Designing a nanobody against a putative pre-16S rRNA nuclease

The target, a putative pre-16S rRNA nuclease from Actinomycetota: MVRALGVDLGSRRIGIAVSSGSVASPADTIERSGDPALDHRRLFALVAEWEADLLVIGMPYSLDGSNGPAAELIATEVEVLRATTPVPIEIYDERLTTVTAHRLLRDGGVKGRSRRQVVDKVAAAVLLQAWLDSRTPDSPNE

The starting nanobody: DVQLQASGGGSVQAGGSLRLSCVASQNISTFIVLGWYRQVPGSQRERVALIANDSTSYAGSVEGRFTISRDNAKNSIYLQMNNLKPEDSAVYYCRAGSSEDYWGQGTQVTVSS

Predicted complex (target, then binder):
């Protein structure tokens, strides 16, 4: 059974979700250390812990499909990850999910470190679940 | 029921090349992950190379020397192995994975010094 890790590359935290069959679940959060290489080693430790076969990384494209400043930073980080990753990386377009809405709710109402960690994990789970749903050939229509 | 048939192994001198092939009994485009693994007797099976869509990864010990590829029209997965070393000697298994995993029967690679 293929296992994927969903990754939400946030500016302060990296949100992590894990797949089990066709279901994504929130799993972990990595606090940004200021050193991306250390953050990536921590991410790759989770890949080993969960025995993941691939990473699914959300990309926050602008609505017109262009890269804004946030998407450019993430694209740069993804290129570093591609060079060092122990498993393949797939990019998932966040415009196809409600991840942006969850992030906005986080900024507008969620307080405290543990609540912010929950929101980050949920964002990762939303993108991973959307990716899992897109891989099922017999998925029902909306 | 998917069947995978691996071939292309053999004996080669160090520094040589081999190309492994794996033919699936059905369309490989339906799988999330395609890969090659290897195993020496008494050890765990290890990942050598994985492919998901257009993204690939390699074990550090083979990076720069091995290349995984696929041909969907031929339902085939390949492993090009260059600059082979004695430590590359193993049985090589192909994998096609989705909700279930399918494995080839293995093909022996032997690299002599």
């Amino acid at each position: 059974m293929v296992r994927a890790l969903g990754v939400d590359l946030g500016s302060r935290r990296i949100g992590i979700a894990v797949s089990s069959g066709s279901v994504a679940s929130p799993a972990d959060t990595i606090e940004r250390s200021g050193d991306p290489a250390l953050d990536h080693r921590r991410l790759f430790a989770l890949v080993a812990e969960w025995e993941a076969d691939l990473l699914v990384i959300g990309m926050p494209y602008s609505l017109d499909g262009s890269n804004g400043p946030a998407a450019e930073l993430i694209a740069t980080e993804v290129e570093v990850l591609r060079a060092t990753t122990p498993v393949p990386i797939e990019i998932y377009d966040e415009r196809l999910t409600t991840v942006t809405a969850h992030r906005l709710l986080r900024d507008g109402g969620v307080k405290g470190r543990s609540r912010r960690q929950v929101v980050d994990k949920v964002a990762a789970a939303v993108l991973l679940q959307a990716w899992l749903d897109s891989r099922t050939p017999d998925s029902p229509n909306e | 029921d998917v069947q995978l048939q691996a071939s292309g192994g053999g004996s080669v001198q160090a520094g040589g090349s081999l190309r492994l092939s794996c033919v699936a009994s059905q369309n490989i485009s339906t799988f999330i992950v395609l890969g090659w693994y290897r195993q020496v007797p008494g050890s765990q099976r290890e990942r050598v190379a994985l492919i998901a869509n257009d993204s690939t990864s390699y074990a550090g010990s083979v990076e720069g020397r091995f290349t995984i590829s696929r041909d969907n029209a031929k339902n085939s997965i390949y492993l090009q192995m260059n600059n082979l070393k004695p430590e590359d000697s193993a049985v090589y298994y192909c994998r096609a994975g989705s909700s279930e995993d399918y494995w080839g029967q293995g093909t022996q690679v032997t690299v002599s010094s």

The site includes the target's N-terminal M1 and V2, a patch around D53, the stretch from R82 to I91 that ends in a strand, and the region from W131 to D138. Numbering is sequential along each chain and follows no antibody scheme. All structures and binding effects here are computed, so experiments might tell a different story.

What do A52S and S98R do together? The binder's A52, in CDR2, rests against target P88, while S98, in CDR3, pairs its backbone with target V2.

Prediction: Computed binding goes up, and this mutant becomes the working design. S52 keeps the P88 contact and adds a hydrogen bond to target E90, while R98 preserves the backbone pairing. The new hydroxyl may explain the gain, though neither swap is tested alone.

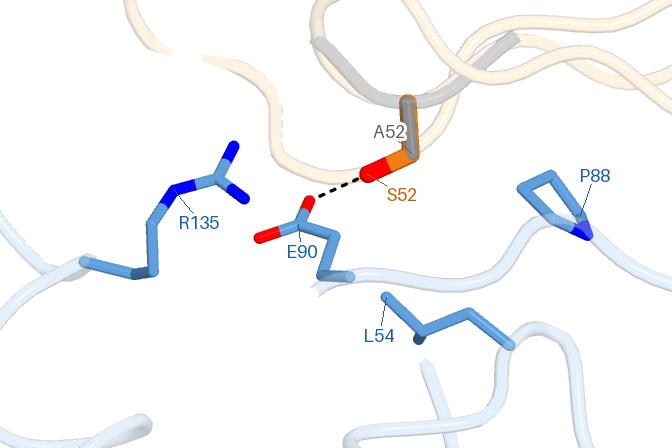
A52S with target L54, P88, E90 and R135, showing the old side chain in gray, the new one in orange and target residues in blue. Dashes in these pictures mark polar contacts in a single prediction; the description keeps to bonds found in a majority of the models.

How does the combination V33F, S52K, R95H and S99I fare? V33, in CDR1, touches target V2, and S52 contacts target P88 and E90. In CDR3, R95 forms a salt bridge with target D53 and S99 grazes M1.

Prediction: Predicted affinity is far lower, and the swaps are dropped. No reliable binding pose emerges, so the cause cannot be traced.

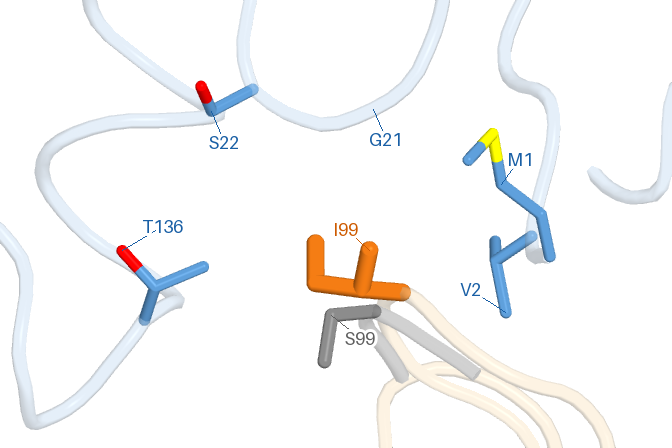
S99I, overlaid on the earlier pose, with target M1, V2 and T136.

What about S55Y alone? This CDR2 serine lies against target P88 and hydrogen-bonds to the backbone of I89.

Prediction: The modelled interface deteriorates sharply, so serine stays. The mutant cannot be placed with confidence; an aromatic ring may be too large so near the target strand.

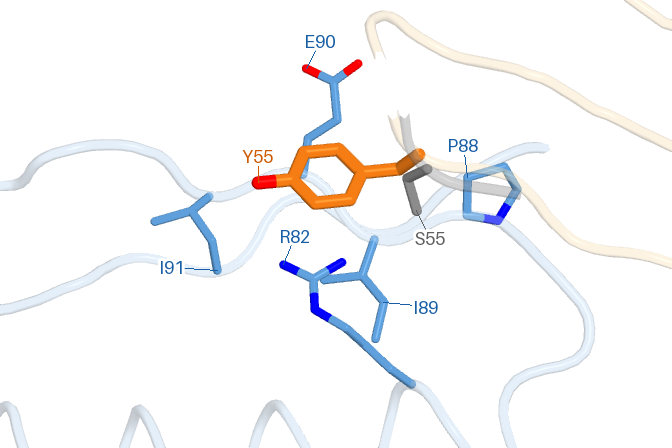
S55Y with target R82 and P88 through I91.

What follows from N53E in CDR2? The asparagine hydrogen-bonds to target E90.

Prediction: Predicted binding is greatly reduced, and the swap is discarded. E53 makes a backbone hydrogen bond to E90 and a salt bridge with target R135, but both it and binder D54 now sit near the negative E90. Repulsion plausibly outweighs the new bridge.

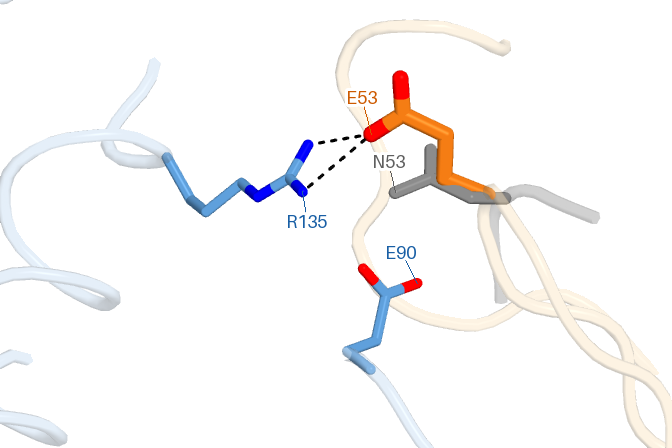
N53E with target E90 and R135.

What happens with S57G? This CDR2 serine hydrogen-bonds to the backbone of target P86 and touches V87 and P88.

Prediction: The modelled interface improves, and G57 joins the working design. Glycine only brushes target T85 through P88, while binder S55 gains a hydrogen bond to target R82. Removing the side chain may let CDR2 settle more comfortably.

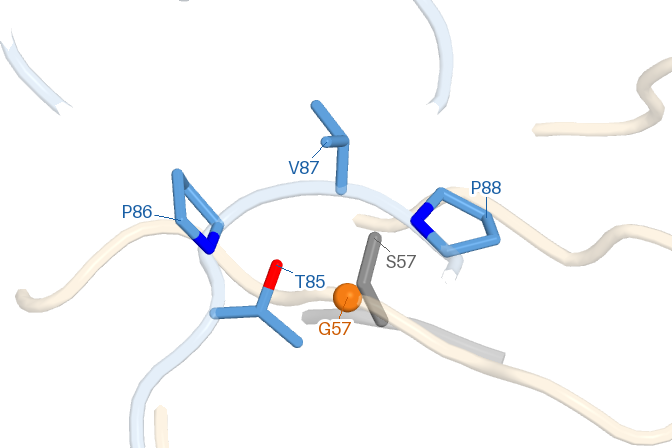
S57G with target T85 through P88.

What comes of T30R, N53R, D54E and S55G? T30 in CDR1 and D54 in CDR2 have no lasting contacts. N53 bonds to target E90, and S55 bonds to target R82 and I89 while touching P88.

Prediction: Predicted affinity is higher, and all four swaps carry forward. E54 makes hydrogen bonds involving backbone atoms with target R82, E90 and I91, despite sharing E90's charge. R53 has a backbone bond to E90, and binder Y58 now pairs backbones with target P86. G55 skims the strand, and R30 grazes target D138. A closer backbone fit seems to help, but no single swap can take the credit.

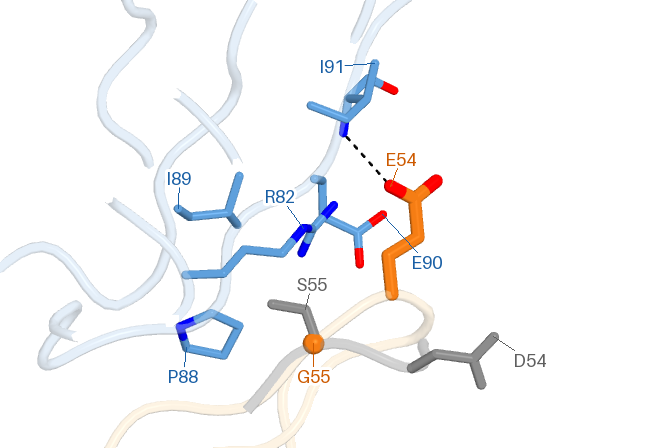
S55G and D54E with target R82 and P88 through I91.

How do V33I and R98L affect things? V33 touches target V2, while R98 pairs with V2's backbone and by now also forms a salt bridge with target D138.

Prediction: Computed binding goes down, and neither swap is kept. I33 additionally reaches target D53, L54 and P88, but L98 merely grazes V2. The lost polar bonds may matter more than the added packing.

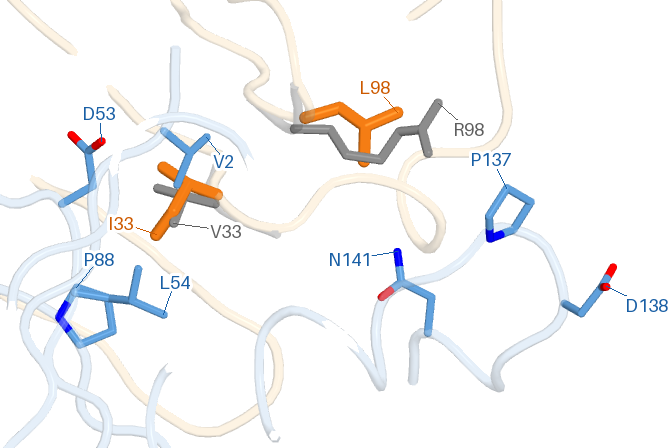
V33I and R98L with target V2, D53, L54, P88 and D138.

What does E100Q do? This CDR3 glutamate makes only glancing contact with target M1.

Prediction: Predicted binding is essentially unchanged, and the working design keeps E100. Glutamine is just as peripheral, which probably explains the tolerance, although the salt bridge between framework R47 and target D53 disappears.

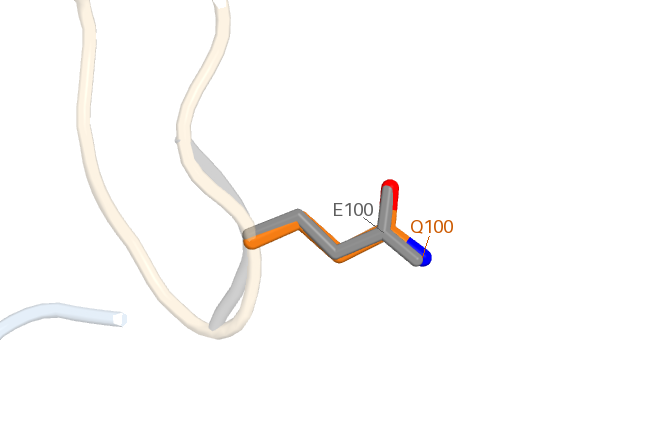
E100Q, with no target residue near enough to draw.

What if F31Y, L50V, R53G and E54R come together? F31, in CDR1, has no stable contact, and L50, in CDR2, lies against target D53, V87 and P88. R53 and E54 bond to target E90, with E54 also holding R82 and I91.

Prediction: The predicted effect is strongly negative, so the working design stands. Y31 and R54 find no steady partner, V50 retains only P88, and G53 scarcely reaches E90. Binder R47 gains contact with target V87 but loses its salt bridge. A general loosening of CDR2 is the likely cause.

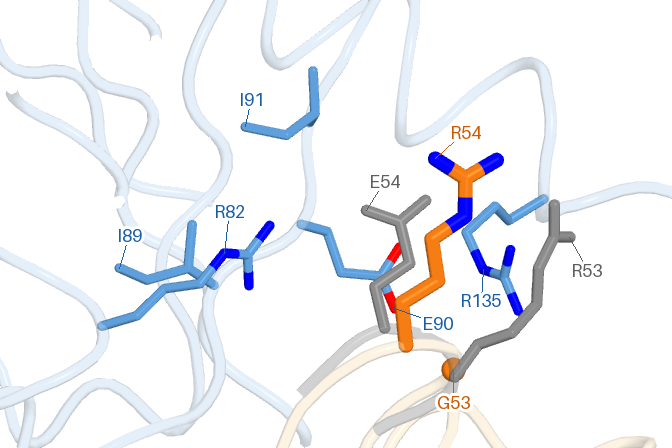
E54R and R53G with target R82, E90, I91 and R135.

Where do S52N and R98Y lead? S52 touches target P88 and bonds to E90, and R98 holds target V2 and D138.

Prediction: Computed binding falls steeply, and the pair is set aside. N52 keeps only P88, and Y98 rests on target P137 instead of its former partners. Backbone bonds from binder R53 and E54 to E90, and from Y58 to target P86, also vanish, suggesting that both loops are displaced.

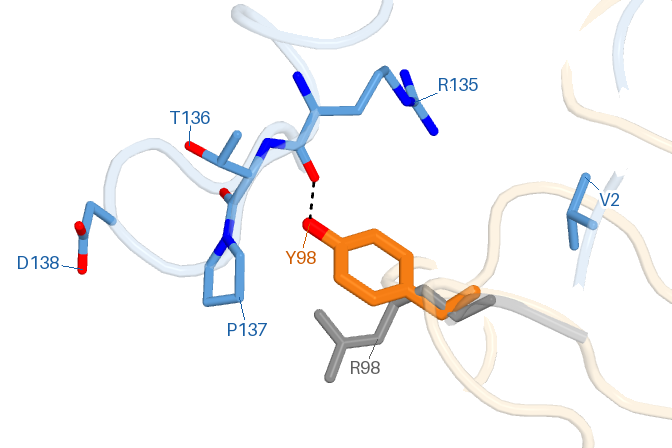
R98Y with target V2, P137 and D138.

How about E54T with G57N? E54 bonds to target R82, E90 and I91, while G57 skims target T85 through P88.

Prediction: This mutant has much lower predicted affinity and is not adopted. T54 bonds only to E90, while N57 bonds to T85's backbone and contacts P86 through P88. Binder R47 trades target A52 and D53 for P86, and L50 also leaves D53. The new contacts seem a poor exchange for the old.

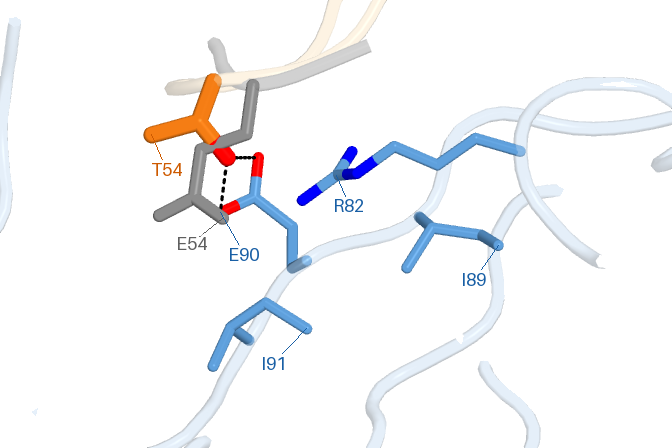
E54T with target R82, I89, E90 and I91.

What is the effect of S52A, R53D, R98S and D101T? S52 and R53 bond to target E90, and R98 holds target V2 and D138. D101, in CDR3, touches target M1 and bonds to its backbone.

Prediction: A large drop in computed binding rules these swaps out. Position 52 loses its hydrogen bond, 98 its salt bridge and 101 its packing, and binder Y58 releases target P86. The new aspartate bridges to target R135 but sits near E90, perhaps repeating the repulsion suspected for N53E.

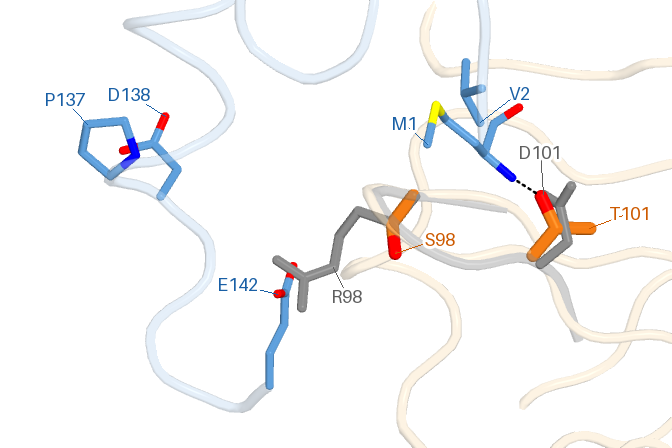
R98S and D101T with target M1, V2 and D138.

And F31I by itself? This CDR1 phenylalanine has no persistent contact with the target.

Prediction: The modelled interface deteriorates badly, so F31 remains. I31 touches target E142, and binder R98 gives up its bond to target V2, moving against M1 and the similarly charged R3. Binder R95 loses its salt bridge and Y58 its backbone bond. The ring may support the loops' shape from within.

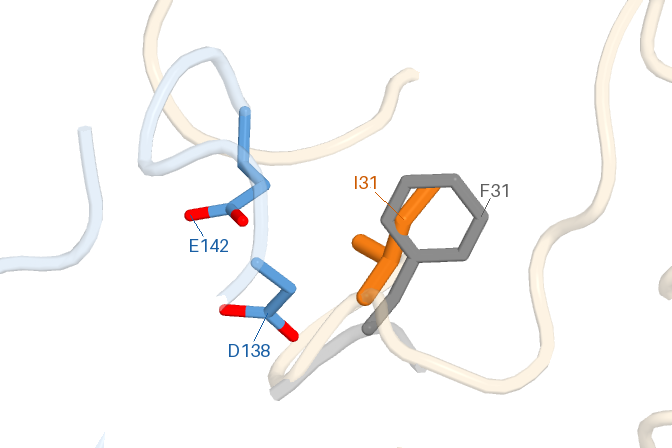
F31I with target D138 and E142.

What do V33W and S99M bring? V33 sits against target V2, and S99 lightly touches target M1.

Prediction: Predicted binding is severely reduced, and both are dropped. There is no dependable pose to interpret, though tryptophan may overfill the space at 33.

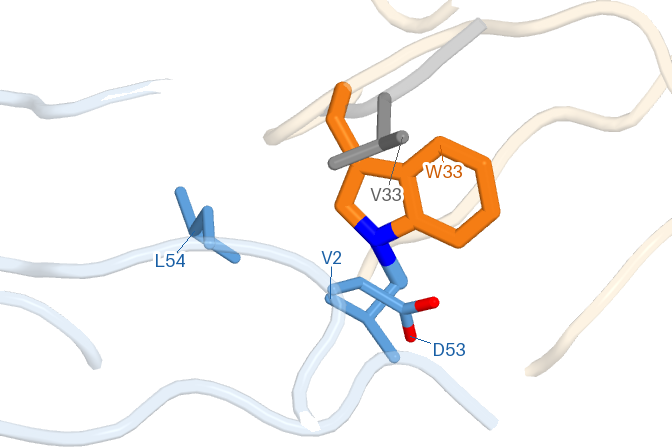
V33W with target V2, D53 and L54.

How does R95V fare? This CDR3 arginine forms a salt bridge with target D53.

Prediction: Computed binding goes far down, and arginine is retained. The mutant's pose is uncertain, but valine has neither the charge nor the reach for that bridge, a likely reason.

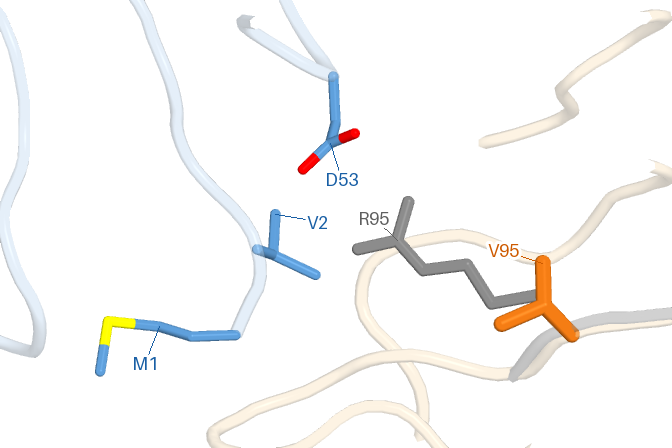
R95V, overlaid on the earlier pose, with target M1, V2 and D53.

What happens when S52A and R98S restore the starting residues? S52 touches target P88 and bonds to E90, while R98 engages target V2 and D138.

Prediction: The predicted effect is negative, leaving the working design as it is. S98 keeps the V2 pairing and hydrogen-bonds to D138 in place of the salt bridge. Alanine loses E90, as do the backbone bonds of binder R53 and E54, and E54 also releases target R82. The serine at 52 may help align CDR2, though the two swaps are not separated.

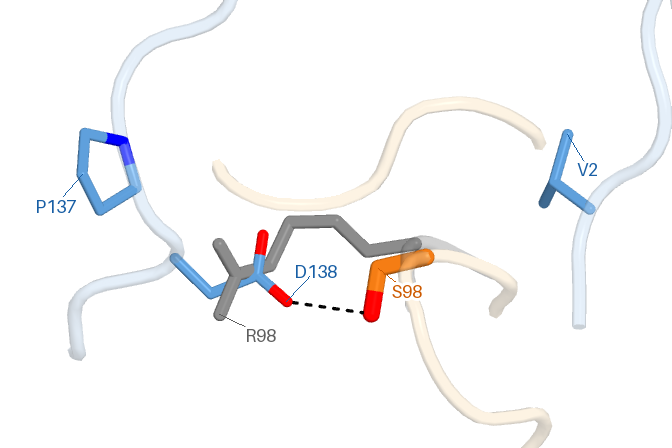
R98S with target V2, P137 and D138.

The best design overall carries T30R, A52S, N53R, D54E, S55G, S57G and S98R. Its predicted binding is greatly improved over the start, and its interface is modelled with confidence.

Its sequence: DVQLQASGGGSVQAGGSLRLSCVASQNISRFIVLGWYRQVPGSQRERVALISREGTGYAGSVEGRFTISRDNAKNSIYLQMNNLKPEDSAVYYCRAGRSEDYWGQGTQVTVSS

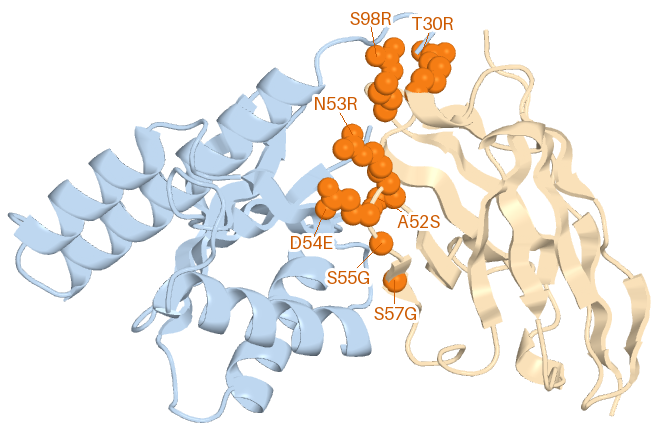
The final complex, with the target in pale blue, the binder in pale orange and side chains that differ from the start as orange spheres.

What does this target want from a binder? The predictions favor a CDR2 lying close along target P86 through I91, held largely by backbone hydrogen bonds. The favored binder combination has hydrophobic L50, a small hydroxyl at 52, arginine at 53, glutamate at 54 and glycines at 55 and 57, though only G57's benefit is isolated. Elsewhere, they favor positive R95 and R47 facing target D53, compact hydrophobic I32 and V33 against target V2, R98 linking V2 and D138, and D101 on target M1.

The predictions disfavor an acid at binder position 53, a bulky ring at 55, and losing R95 or the seemingly uninvolved F31. Aromatics at 33 and leucine or tyrosine at 98 also look unfavorable, though that evidence comes only from combined swaps.